Reading a predicted interface: a three-helix minibinder against an archaeal initiation factor subunit

The target is translation initiation factor 2 subunit beta from Candidatus Woesearchaeota archaeon; the sequence shown may be one domain of it: MAFKHKYEDMLKKAYKQLPEVEATDSRFEIPKVHGRLQGNRTIITNFNQIASYLRRDESHFLKFMVRELATTCEVNNGAATFVGKHSPSVLNTKIEKYVKEFVLCKQCGKPDTELIVEKDDTFKRCEACGSKVSIRSIK
The binder is a minibinder of 79 residues, and its starting sequence was: GGFTEKDIYELIEKYKKEIVKAFGLDEDDFEKFFNKEGRKRVEEIVDLFKNGILSEKEVKRRVARAVIRIYLKYALENQ

In silico complex, binder last:
């Protein structure tokens, strides 16, 4: 309780110094998958760019996608190659699921969040409202 | 008007100075901390901009939030 209020107070004071944070156009448009099929494999050429846009480590995003597609993947030069034939529609749907669960703040709905790992626990910290909530680890 | 990669770095310096002044920080100490803790986030913003993924407005927002985030980490770790 005391730590939560201190962080939120510090966040509010910092926002007053840089009002341009509040003047953003609020567009959050997840890049669509750029991909192709190559035999029994699906290549997402902009995989790293999507992770970077979401402010997530490529490894965390990859682990989610591997689990959701029930497959294996190799990443090379920012492109991800998944075993199996996966349509762009399915891939973009899984990415939207990732965003809802791991990126969007449950309290304010903004995507300005980060993941914090403390020992065996993972938390989502909102940079906009200061919310910190426990979230599941991807196994 | 041509917003460029150089403008991103100038904006970062501007926001760092504003935070240093507003909170009475040691400028050299915060600069060292920022260079250590903020490098990856800055590189990601620059890369997304260069690839046309972020607009100028989105860059300005992300830069401001990055500076604030690093300031909060600095303040909490230094007492």
């Amino acid at each position: 309780m005391a730590f939560k209020h201190k962080y939120e107070d510090m966040l509010k004071k910092a926002y007053k110094q840089l009002p341009e944070v509040e003047a953003t156009d609020s567009r959050f448009e997840i890049p669509k998958v750029h991909g192709r099929l190559q035999g029994n494999r699906t290549i997402i050429t902009n995989f790293n760019q999507i992770a970077s846009y979401l402010r997530r480590d490529e490894s965390h995003f990859l682990k989610f996608m591997v689990r959701e597609l029930a497959t294996t993947c190799e990443v090379n030069n920012g492109a991800a190659t998944f075993v199996g034939k996966h349509s762009p529609s399915v891939l973009n749907t899984k990415i939207e699921k990732y965003v809802k669960e791991f990126v969007l703040c449950k309290q304010c709905g903004k995507p300005d969040t980060e993941l914090i790992v403390e020992k065996d626990d993972t938390f989502k910290r909102c940079e906009a409202c200061g919310s910190k909530v426990s979230i599941r680890s991807i196994k | 008007g041509g917003f460029t990669e150089k403008d991103i770095y100038e904006l970062i310096e501007k926001y760092k100075k504003e935070i240093v002044k507003a909170f009475g920080l040691d400028e050299d100490d915060f600069e060292k901390f920022f260079n250590k803790e903020g490098r990856k986030r800055v590189e990601e913003i620059v890369d997304l901009f260069k690839n046309g993924i972020l607009s100028e407005k989105e860059v300005k927002r992300r830069v401001a939030r990055a500076v604030i985030r690093i300031y909060l980490k600095y303040a909490l770790e230094n007492q």

Nobody measured binding here: the structures and the effects described below were all computed by a structure prediction model.

The modelled site has two helical parts and several loops. One target helix offers a largely greasy face, with Phe3, Tyr7, Met10, Leu11 and Ala14, and leads into a loop at Leu18, Pro19, Glu20 and Val21. A second helix contributes Gln49, Ser52 and Tyr53, with Arg55 just beyond. Acidic residues Asp112, Glu114 and Glu127 line another edge. The binder's helix 3 ran across the middle of this surface, helix 1 lay near the Leu18 loop, and helix 2 and the loop after it reached Tyr53. In each trial, substitutions were made in the best design so far, called the baseline, and were kept only if the result outperformed it.

Trial 1 combined three substitutions: Glu18→Arg in helix 1, with Glu58→Gln and Tyr71→Phe in helix 3. Together they outperformed the baseline in silico and were carried forward. Glu18 had rested on the target's Leu18; Arg18 kept that contact, formed a salt bridge with Glu20 and hydrogen-bonded to the backbone of Gln17. Gln58 gained a hydrogen bond to the backbone of Arg27, where Glu58 had made only slight contact. Residue 71 moved its packing from Ala14 to Phe3. Replacing a negative charge with a positive one near Glu20 probably helped, but the three effects were not separated.

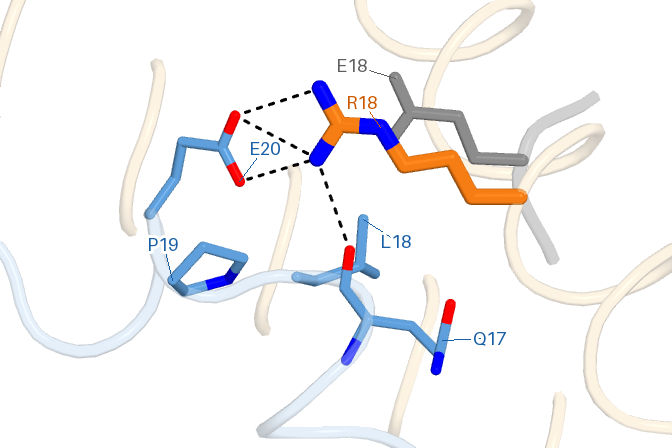
Glu18→Arg near target residues Gln17, Leu18, Pro19 and Glu20, with the old side chain gray, the new one orange and the target blue. Dashes in these pictures mark polar contacts in a single prediction; some don't hold up in repeat predictions, and the text doesn't count them.

Trial 2 made one substitution in helix 3, Arg61→Leu. It was predicted to be beneficial, and Leu61 joined the baseline. Arg61 had formed a salt bridge with the target's Asp112, hydrogen-bonded to the backbone of Val21 and packed against Val21. Leu61 only grazed Val21, Ser26 and Asp112. Elsewhere, the binder's Arg41 regained a salt bridge with Glu127 that had been absent after trial 1. The direct contacts became fewer, so they do not explain the gain.

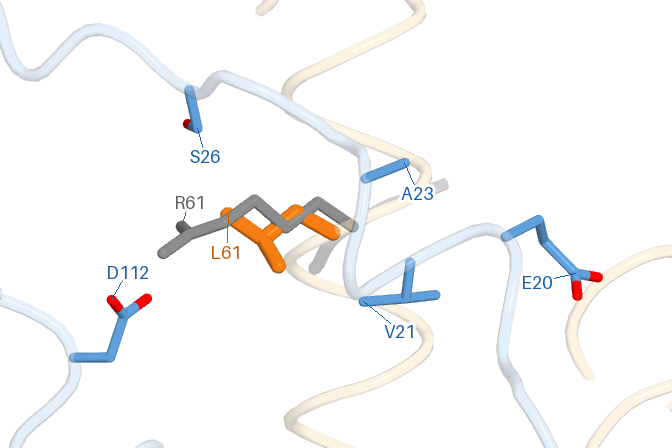
Arg61→Leu, shown with target residues Glu20, Val21, Ala23, Ser26 and Asp112.

Trial 3 paired Arg69→Asn with Leu72→Met, both in helix 3. Computed binding went up, and both substitutions were kept. Arg69 had packed against the target's Glu114 and formed a salt bridge with it; Asn69 turned to Glu127 instead, hydrogen-bonding to its backbone and packing against it. Met72 held the same three neighbors as Leu72, namely Tyr7, Met10 and Leu11. The new hydrogen bond may have more than repaid the lost charge pair, though the pair of substitutions was never split.

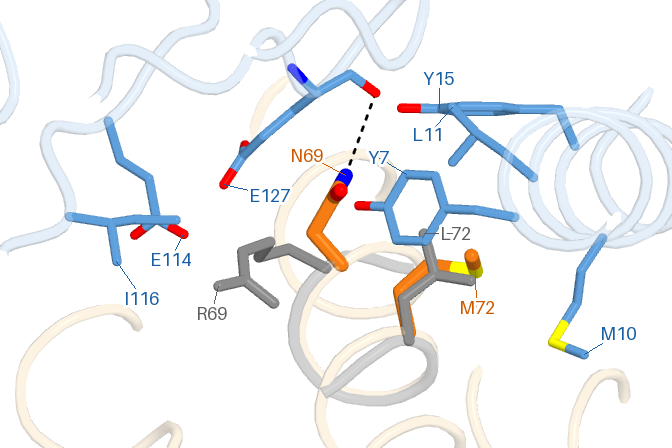
Arg69→Asn and Leu72→Met, with Tyr7, Met10, Leu11, Tyr15, Glu114, Ile116 and Glu127 of the target.

Trial 4 tested Leu48→Arg in helix 2, on its own. It underperformed the baseline by a wide margin in silico, so Leu48 stayed. Leu48 had packed against the target's Ser52 and Tyr53, while Arg48 found no lasting partner. The binder's Ile53 and Leu54 also lost their packing against Tyr53, and Gln58 lost its hydrogen bond to Arg27. A likely reason is that a long, charged side chain could not replace a compact greasy one beside Tyr53.

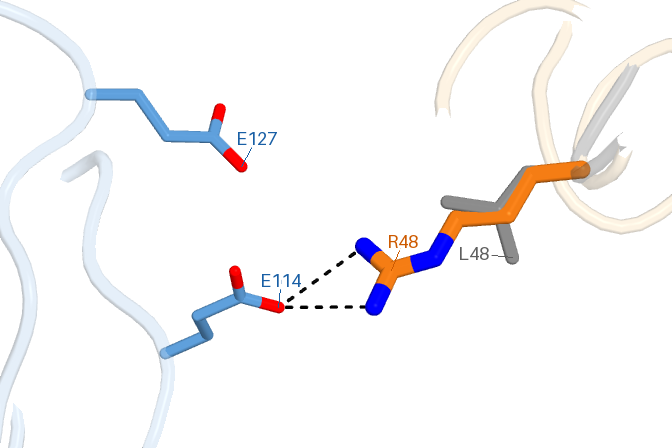
Leu48→Arg, with the old binder laid onto the new pose and target residues Glu114 and Glu127 drawn.

Trial 5 changed two positions in helix 3, Phe71→Tyr and Lys73→His. The pair was predicted to be neutral, and the baseline was left as it was. Phe71 had packed against the target's Met10 and Ala14; Tyr71 kept only Ala14. Lys73 had formed a salt bridge with Glu114, which His73 merely brushed. Either these contacts counted for little in the model, or small effects cancelled.

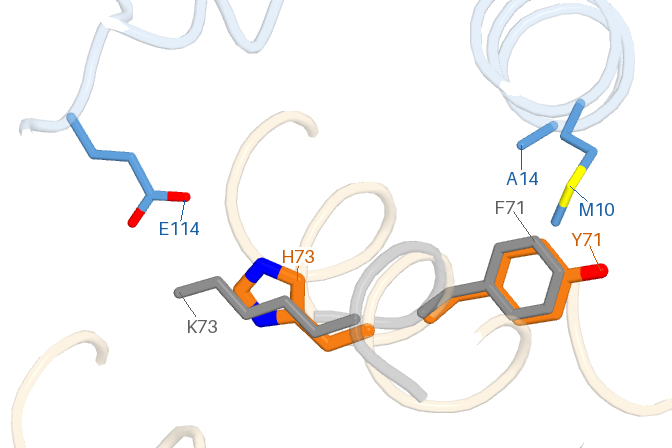
Phe71→Tyr and Lys73→His beside target residues Met10, Ala14 and Glu114.

Trial 6 returned to residue 73 with Lys73→Arg and added Leu76→Phe, near the end of helix 3. Computed binding was essentially unchanged, and neither substitution was adopted. Despite keeping its positive charge, Arg73 did not hold the salt bridge with the target's Glu114. Phe76 covered more of the target helix than Leu76, reaching Lys6 and Met10 as well as Phe3 and Tyr7. The larger aromatic side chain may have offset the lost charge pair.

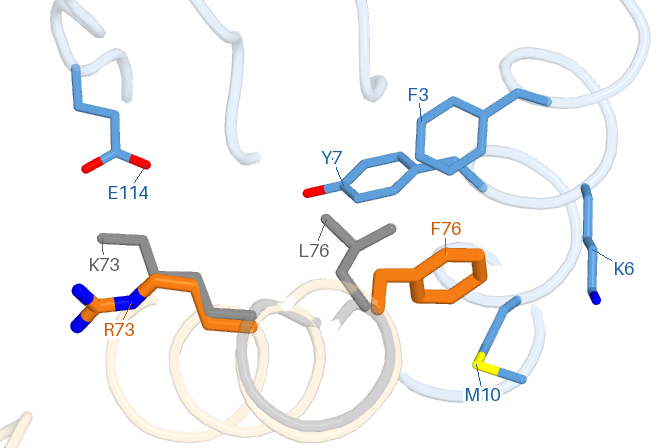
Lys73→Arg and Leu76→Phe, with Phe3, Lys6, Tyr7, Met10 and Glu114 of the target.

Trial 7 brought together Arg41→Pro and Leu48→Asn in helix 2 and Arg65→Leu in helix 3. The combination was predicted to be strongly deleterious and was dropped. Arg65 had been a hub: it formed a salt bridge with the target's Asp112, hydrogen-bonded to Tyr15, and packed against both of them and against Glu127 and Ala128. Leu65 kept packing against Tyr15 and Asp112 and added Val21, but lost the polar bonds. Pro41 lost the salt bridge with Glu127, and Asn48 exchanged packing against Ser52 and Tyr53 for a hydrogen bond to Ser52. An uncharged leucine cannot pair with Asp112, which may be part of the loss, but the three changes cannot be told apart.

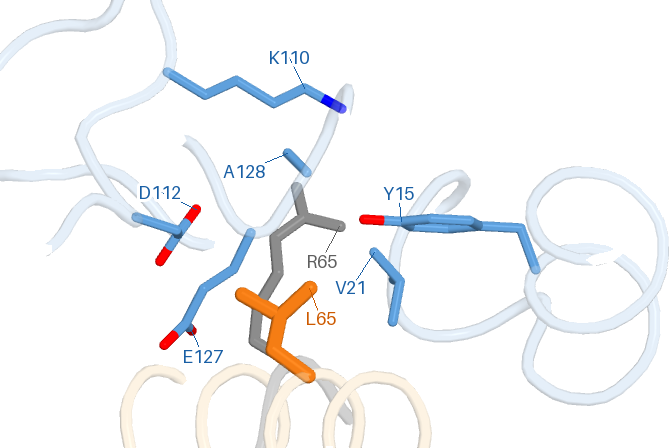
Arg65→Leu among target residues Tyr15, Val21, Lys110, Asp112, Glu127 and Ala128.

Trial 8 examined position 65 alone, with Arg65→Trp. Computed binding went down steeply, and Arg65 was retained. Trp65 packed against the target's Tyr15, Val21, Asp112 and Ala128, so it was hardly short of neighbors. What it lacked was the salt bridge with Asp112 and the hydrogen bond to Tyr15; the binder's Asn69 also lost its hydrogen bond to the backbone of Glu127. Aromatic bulk apparently did not make up for the missing positive charge.

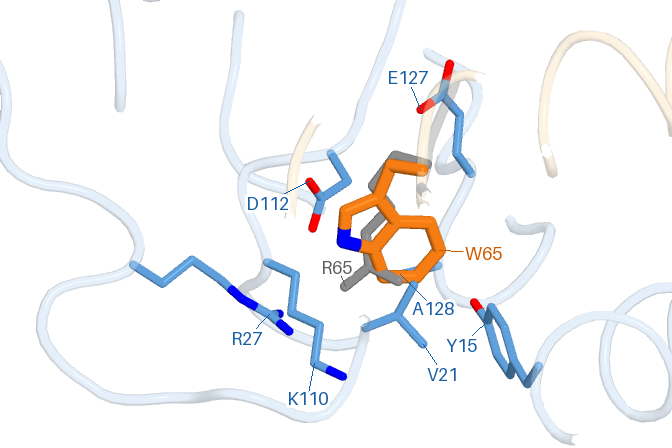
Arg65→Trp, drawn with Tyr15, Val21, Arg27, Lys110, Asp112, Glu127 and Ala128 of the target.

Trial 9 joined Ala22→Phe in helix 1 to Met72→Lys in helix 3. This pair fell far below the baseline in silico and was set aside. Phe22 kept the contact with the target's Gln17 and added Lys13. Lys72 kept Tyr7 but gave up Met10 and Leu11, and the binder's Leu48 came away from Tyr53. A charged lysine is a poor match for that greasy patch, which may account for some of the drop; the share due to Phe22 is unknown.

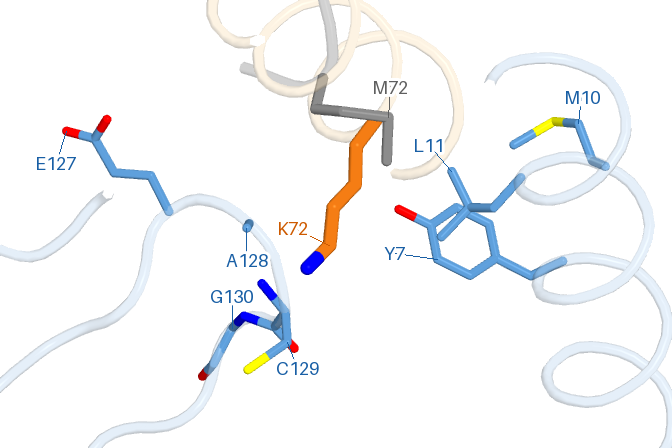
Met72→Lys, with target residues Tyr7, Met10, Leu11, Glu127, Ala128, Cys129 and Gly130.

Trial 10 consisted of Arg41→Phe in helix 2 plus Ile68→Gln and Asn69→Asp in helix 3. The set was predicted to be severely deleterious, and the baseline stood. The model no longer placed the binder reliably, so the new contacts cannot be read. Before the change, Arg41 had paired with the target's Glu127, Ile68 had packed against Ala14, Tyr15 and Leu18, and Asn69 had bonded to the backbone of Glu127. Placing a polar glutamine in Ile68's greasy surroundings may have contributed, but no one substitution can be blamed.

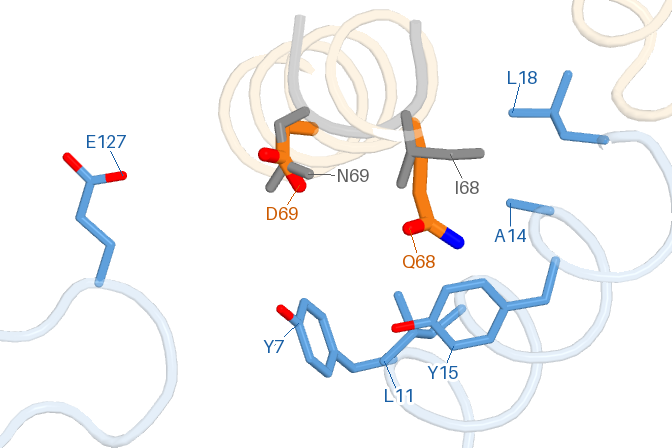
Ile68→Gln and Asn69→Asp near target residues Tyr7, Leu11, Ala14, Tyr15, Leu18 and Glu127.

Trial 11 comprised Lys40→Arg in helix 2 with Arg62→Tyr and Arg65→Ile in helix 3. It underperformed greatly in silico, and none of the three was kept. Tyr62 preserved the hydrogen bond to the backbone of the target's Tyr53 and packed against that residue too. Residue 40 had little contact before and none that lasted afterwards. Ile65, however, made only glancing contact with Tyr15, Arg55, Asp112 and Glu127. Loss of the positive charge at position 65 again seems a plausible cause, though not an isolated one.

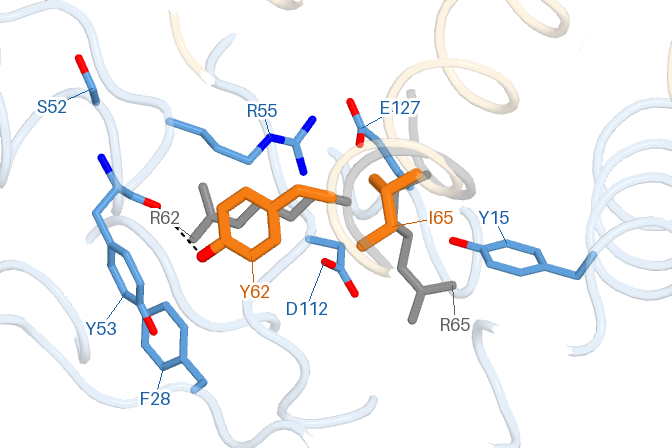
Arg62→Tyr and Arg65→Ile, shown with Tyr15, Phe28, Ser52, Tyr53, Arg55, Asp112 and Glu127 of the target.

Trial 12 was a single substitution in helix 1, Lys14→Gln. It was predicted to be neutral, and Lys14 remained. Both side chains only skimmed the target's Glu20. With so little contact to begin with, removing the charge probably had little to disturb.

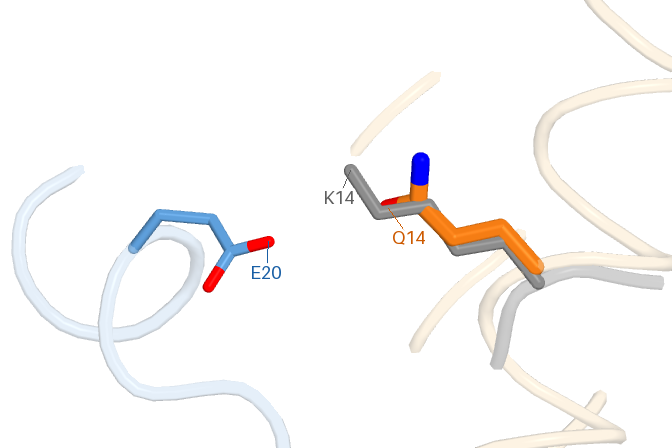
Lys14→Gln beside the target's Glu20.

Trial 13 grouped Val46→Ile in helix 2 with Leu61→Tyr and Arg65→Lys in helix 3. Computed binding went down, plainly but less drastically than in the earlier trials that altered Arg65, and the baseline held. Tyr61 gained a hydrogen bond to the target's Asp112 and packed against Val21, Thr24, Asp25, Ser26 and Asp112. Lys65 retained the salt bridge with Asp112 and the hydrogen bond to Tyr15, but not the packing against Glu127 and Ala128. Residue 46 had no lasting contact either way. The positive charge kept by lysine may explain the milder loss.

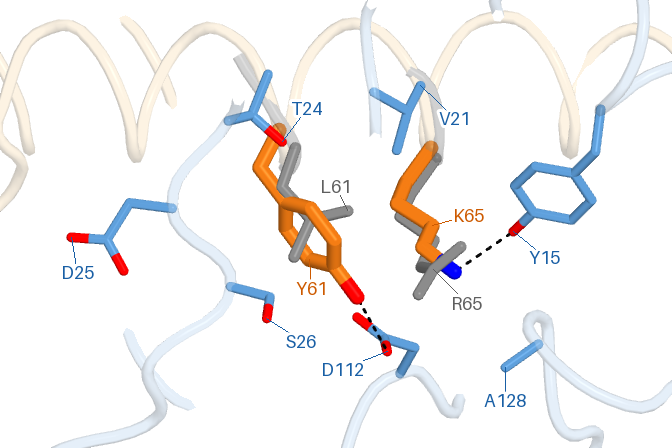
Leu61→Tyr and Arg65→Lys, with target residues Tyr15, Val21, Thr24, Asp25, Ser26, Asp112 and Ala128.

Trial 14 put Arg65→Asp and Asn69→Pro in helix 3 together with Gln79→Val at the chain's end. The result was far worse than the baseline in silico, and all three were discarded. Again the binder could not be placed with confidence, so only the old contacts are informative: the Arg65 hub, Asn69's bond to the backbone of the target's Glu127, and Gln79 resting on Phe3. Asp65 would bring a negative charge to a spot where arginine had paired with Asp112, a likely but unisolated cause.

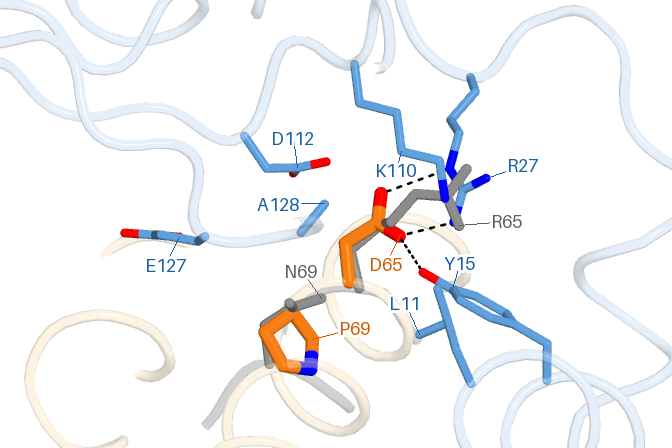
Arg65→Asp and Asn69→Pro near Leu11, Tyr15, Arg27, Lys110, Asp112, Glu127 and Ala128 of the target.

Trial 15 altered Ile19→Val and Phe23→Ile in helix 1 and Leu76→Gln in helix 3. Together they were predicted to be highly deleterious, and the original residues stayed. Ile19 had packed against the target's Ala14 and Gln17, whereas Val19 just met Leu18. Ile23 kept Lys13 but lost Ala14, and Gln76 kept Tyr7 but lost Phe3. Smaller or more polar side chains probably covered the greasy helix less well, with the blame shared in unknown proportions.

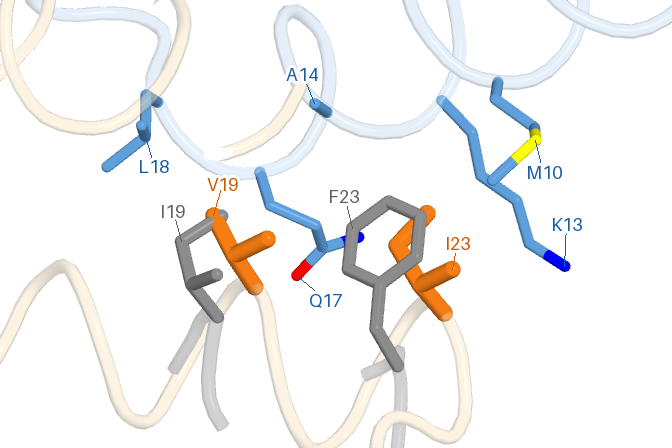
Ile19→Val and Phe23→Ile, drawn with target residues Met10, Lys13, Ala14, Gln17 and Leu18.

Trial 16 introduced Arg62→Glu, Ala64→Ile and Lys73→Asn, all in helix 3. Computed binding dropped heavily, and the baseline did not change. Each newcomer found a partner: Glu62 formed a salt bridge with the target's Arg55, Ile64 packed against Tyr15, Leu18 and Pro19, and Asn73 hydrogen-bonded to Arg125. Yet Arg62's hydrogen bond to the backbone of Tyr53 disappeared, as did the salt bridges from the binder's Arg18 to Glu20 and Arg41 to Glu127. The bulkier Ile64 may have disturbed the fit, but the contacts do not settle which substitution mattered.

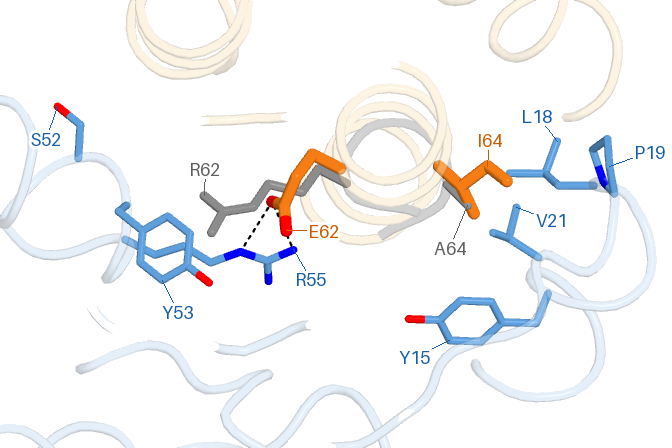
Arg62→Glu and Ala64→Ile among target residues Tyr15, Leu18, Pro19, Val21, Ser52, Tyr53 and Arg55.

Trial 17 coupled Tyr15→Ile in helix 1 with Asn69→Tyr in helix 3. The pair fared much worse than the baseline in silico and was rejected. Ile15 still packed against the target's Leu18 and reached Pro19, but left Glu20. Tyr69 stayed against Glu127 without the hydrogen bond to its backbone. The binder's Leu48 also lost Tyr53. Losing Asn69's hydrogen bond may have hurt, though Tyr15→Ile could be equally responsible.

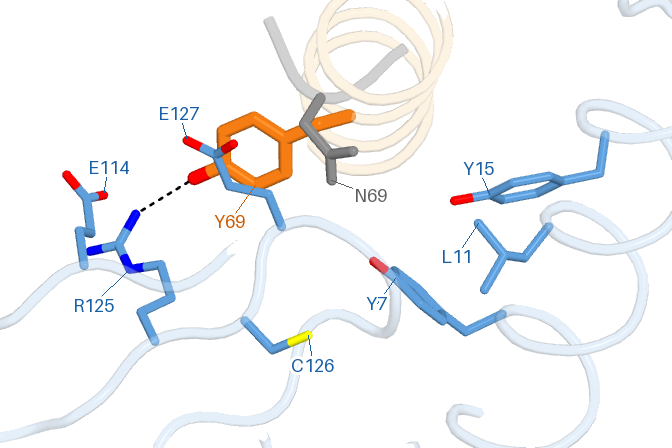
Asn69→Tyr, with Tyr7, Leu11, Tyr15, Glu114, Arg125, Cys126 and Glu127 of the target.

The best design overall was therefore the baseline set in trial 3. It carried Glu18→Arg, Glu58→Gln, Arg61→Leu, Arg69→Asn, Leu72→Met and Tyr71→Phe, its interface was modelled with confidence, and its predicted improvement over the start was large: GGFTEKDIYELIEKYKKRIVKAFGLDEDDFEKFFNKEGRKRVEEIVDLFKNGILSEKQVKLRVARAVINIFMKYALENQ

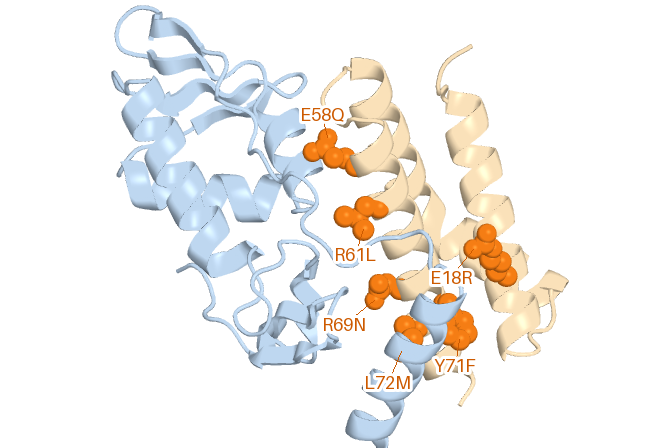
The whole final complex, with the target pale blue, the binder pale orange and the side chains that differ from the start as orange spheres.

The predictions favor a binder that meets this target with a greasy helix flanked by a few well-placed polar groups. Position 65 carried the most consistent lesson. It wants arginine, facing Asp112 and Tyr15: tryptophan alone was very costly, every set containing leucine, isoleucine or aspartate also fell far, and the set with lysine fell less. Position 48 wants a greasy side chain against Tyr53, since arginine alone failed badly and asparagine was part of a failed set.

Along the helix from Phe3 to Leu18, positions 19, 23, 68, 72 and 76 appear to want greasy side chains. Leucine and methionine both served at 72, and leucine or phenylalanine at 76; sets with polar or charged replacements at 68, 72 or 76 did poorly, but none of these was tested alone. At 61, leucine was favored over arginine in a clean comparison, even though it made fewer contacts. Asparagine at 69, bonding to the backbone of Glu127, arrived in a favorable pair, and the sets replacing it with aspartate, proline or tyrosine all failed. Arginine at 18, near Glu20, and glutamine at 58 came in together, so their separate worth remains open.

Position 14 tolerated the loss of its charge, and position 73 accepted histidine or arginine within neutral pairs. The main things to avoid are removing the positive charge facing Asp112, placing a charge beside Tyr53, and judging a substitution by its number of contacts alone.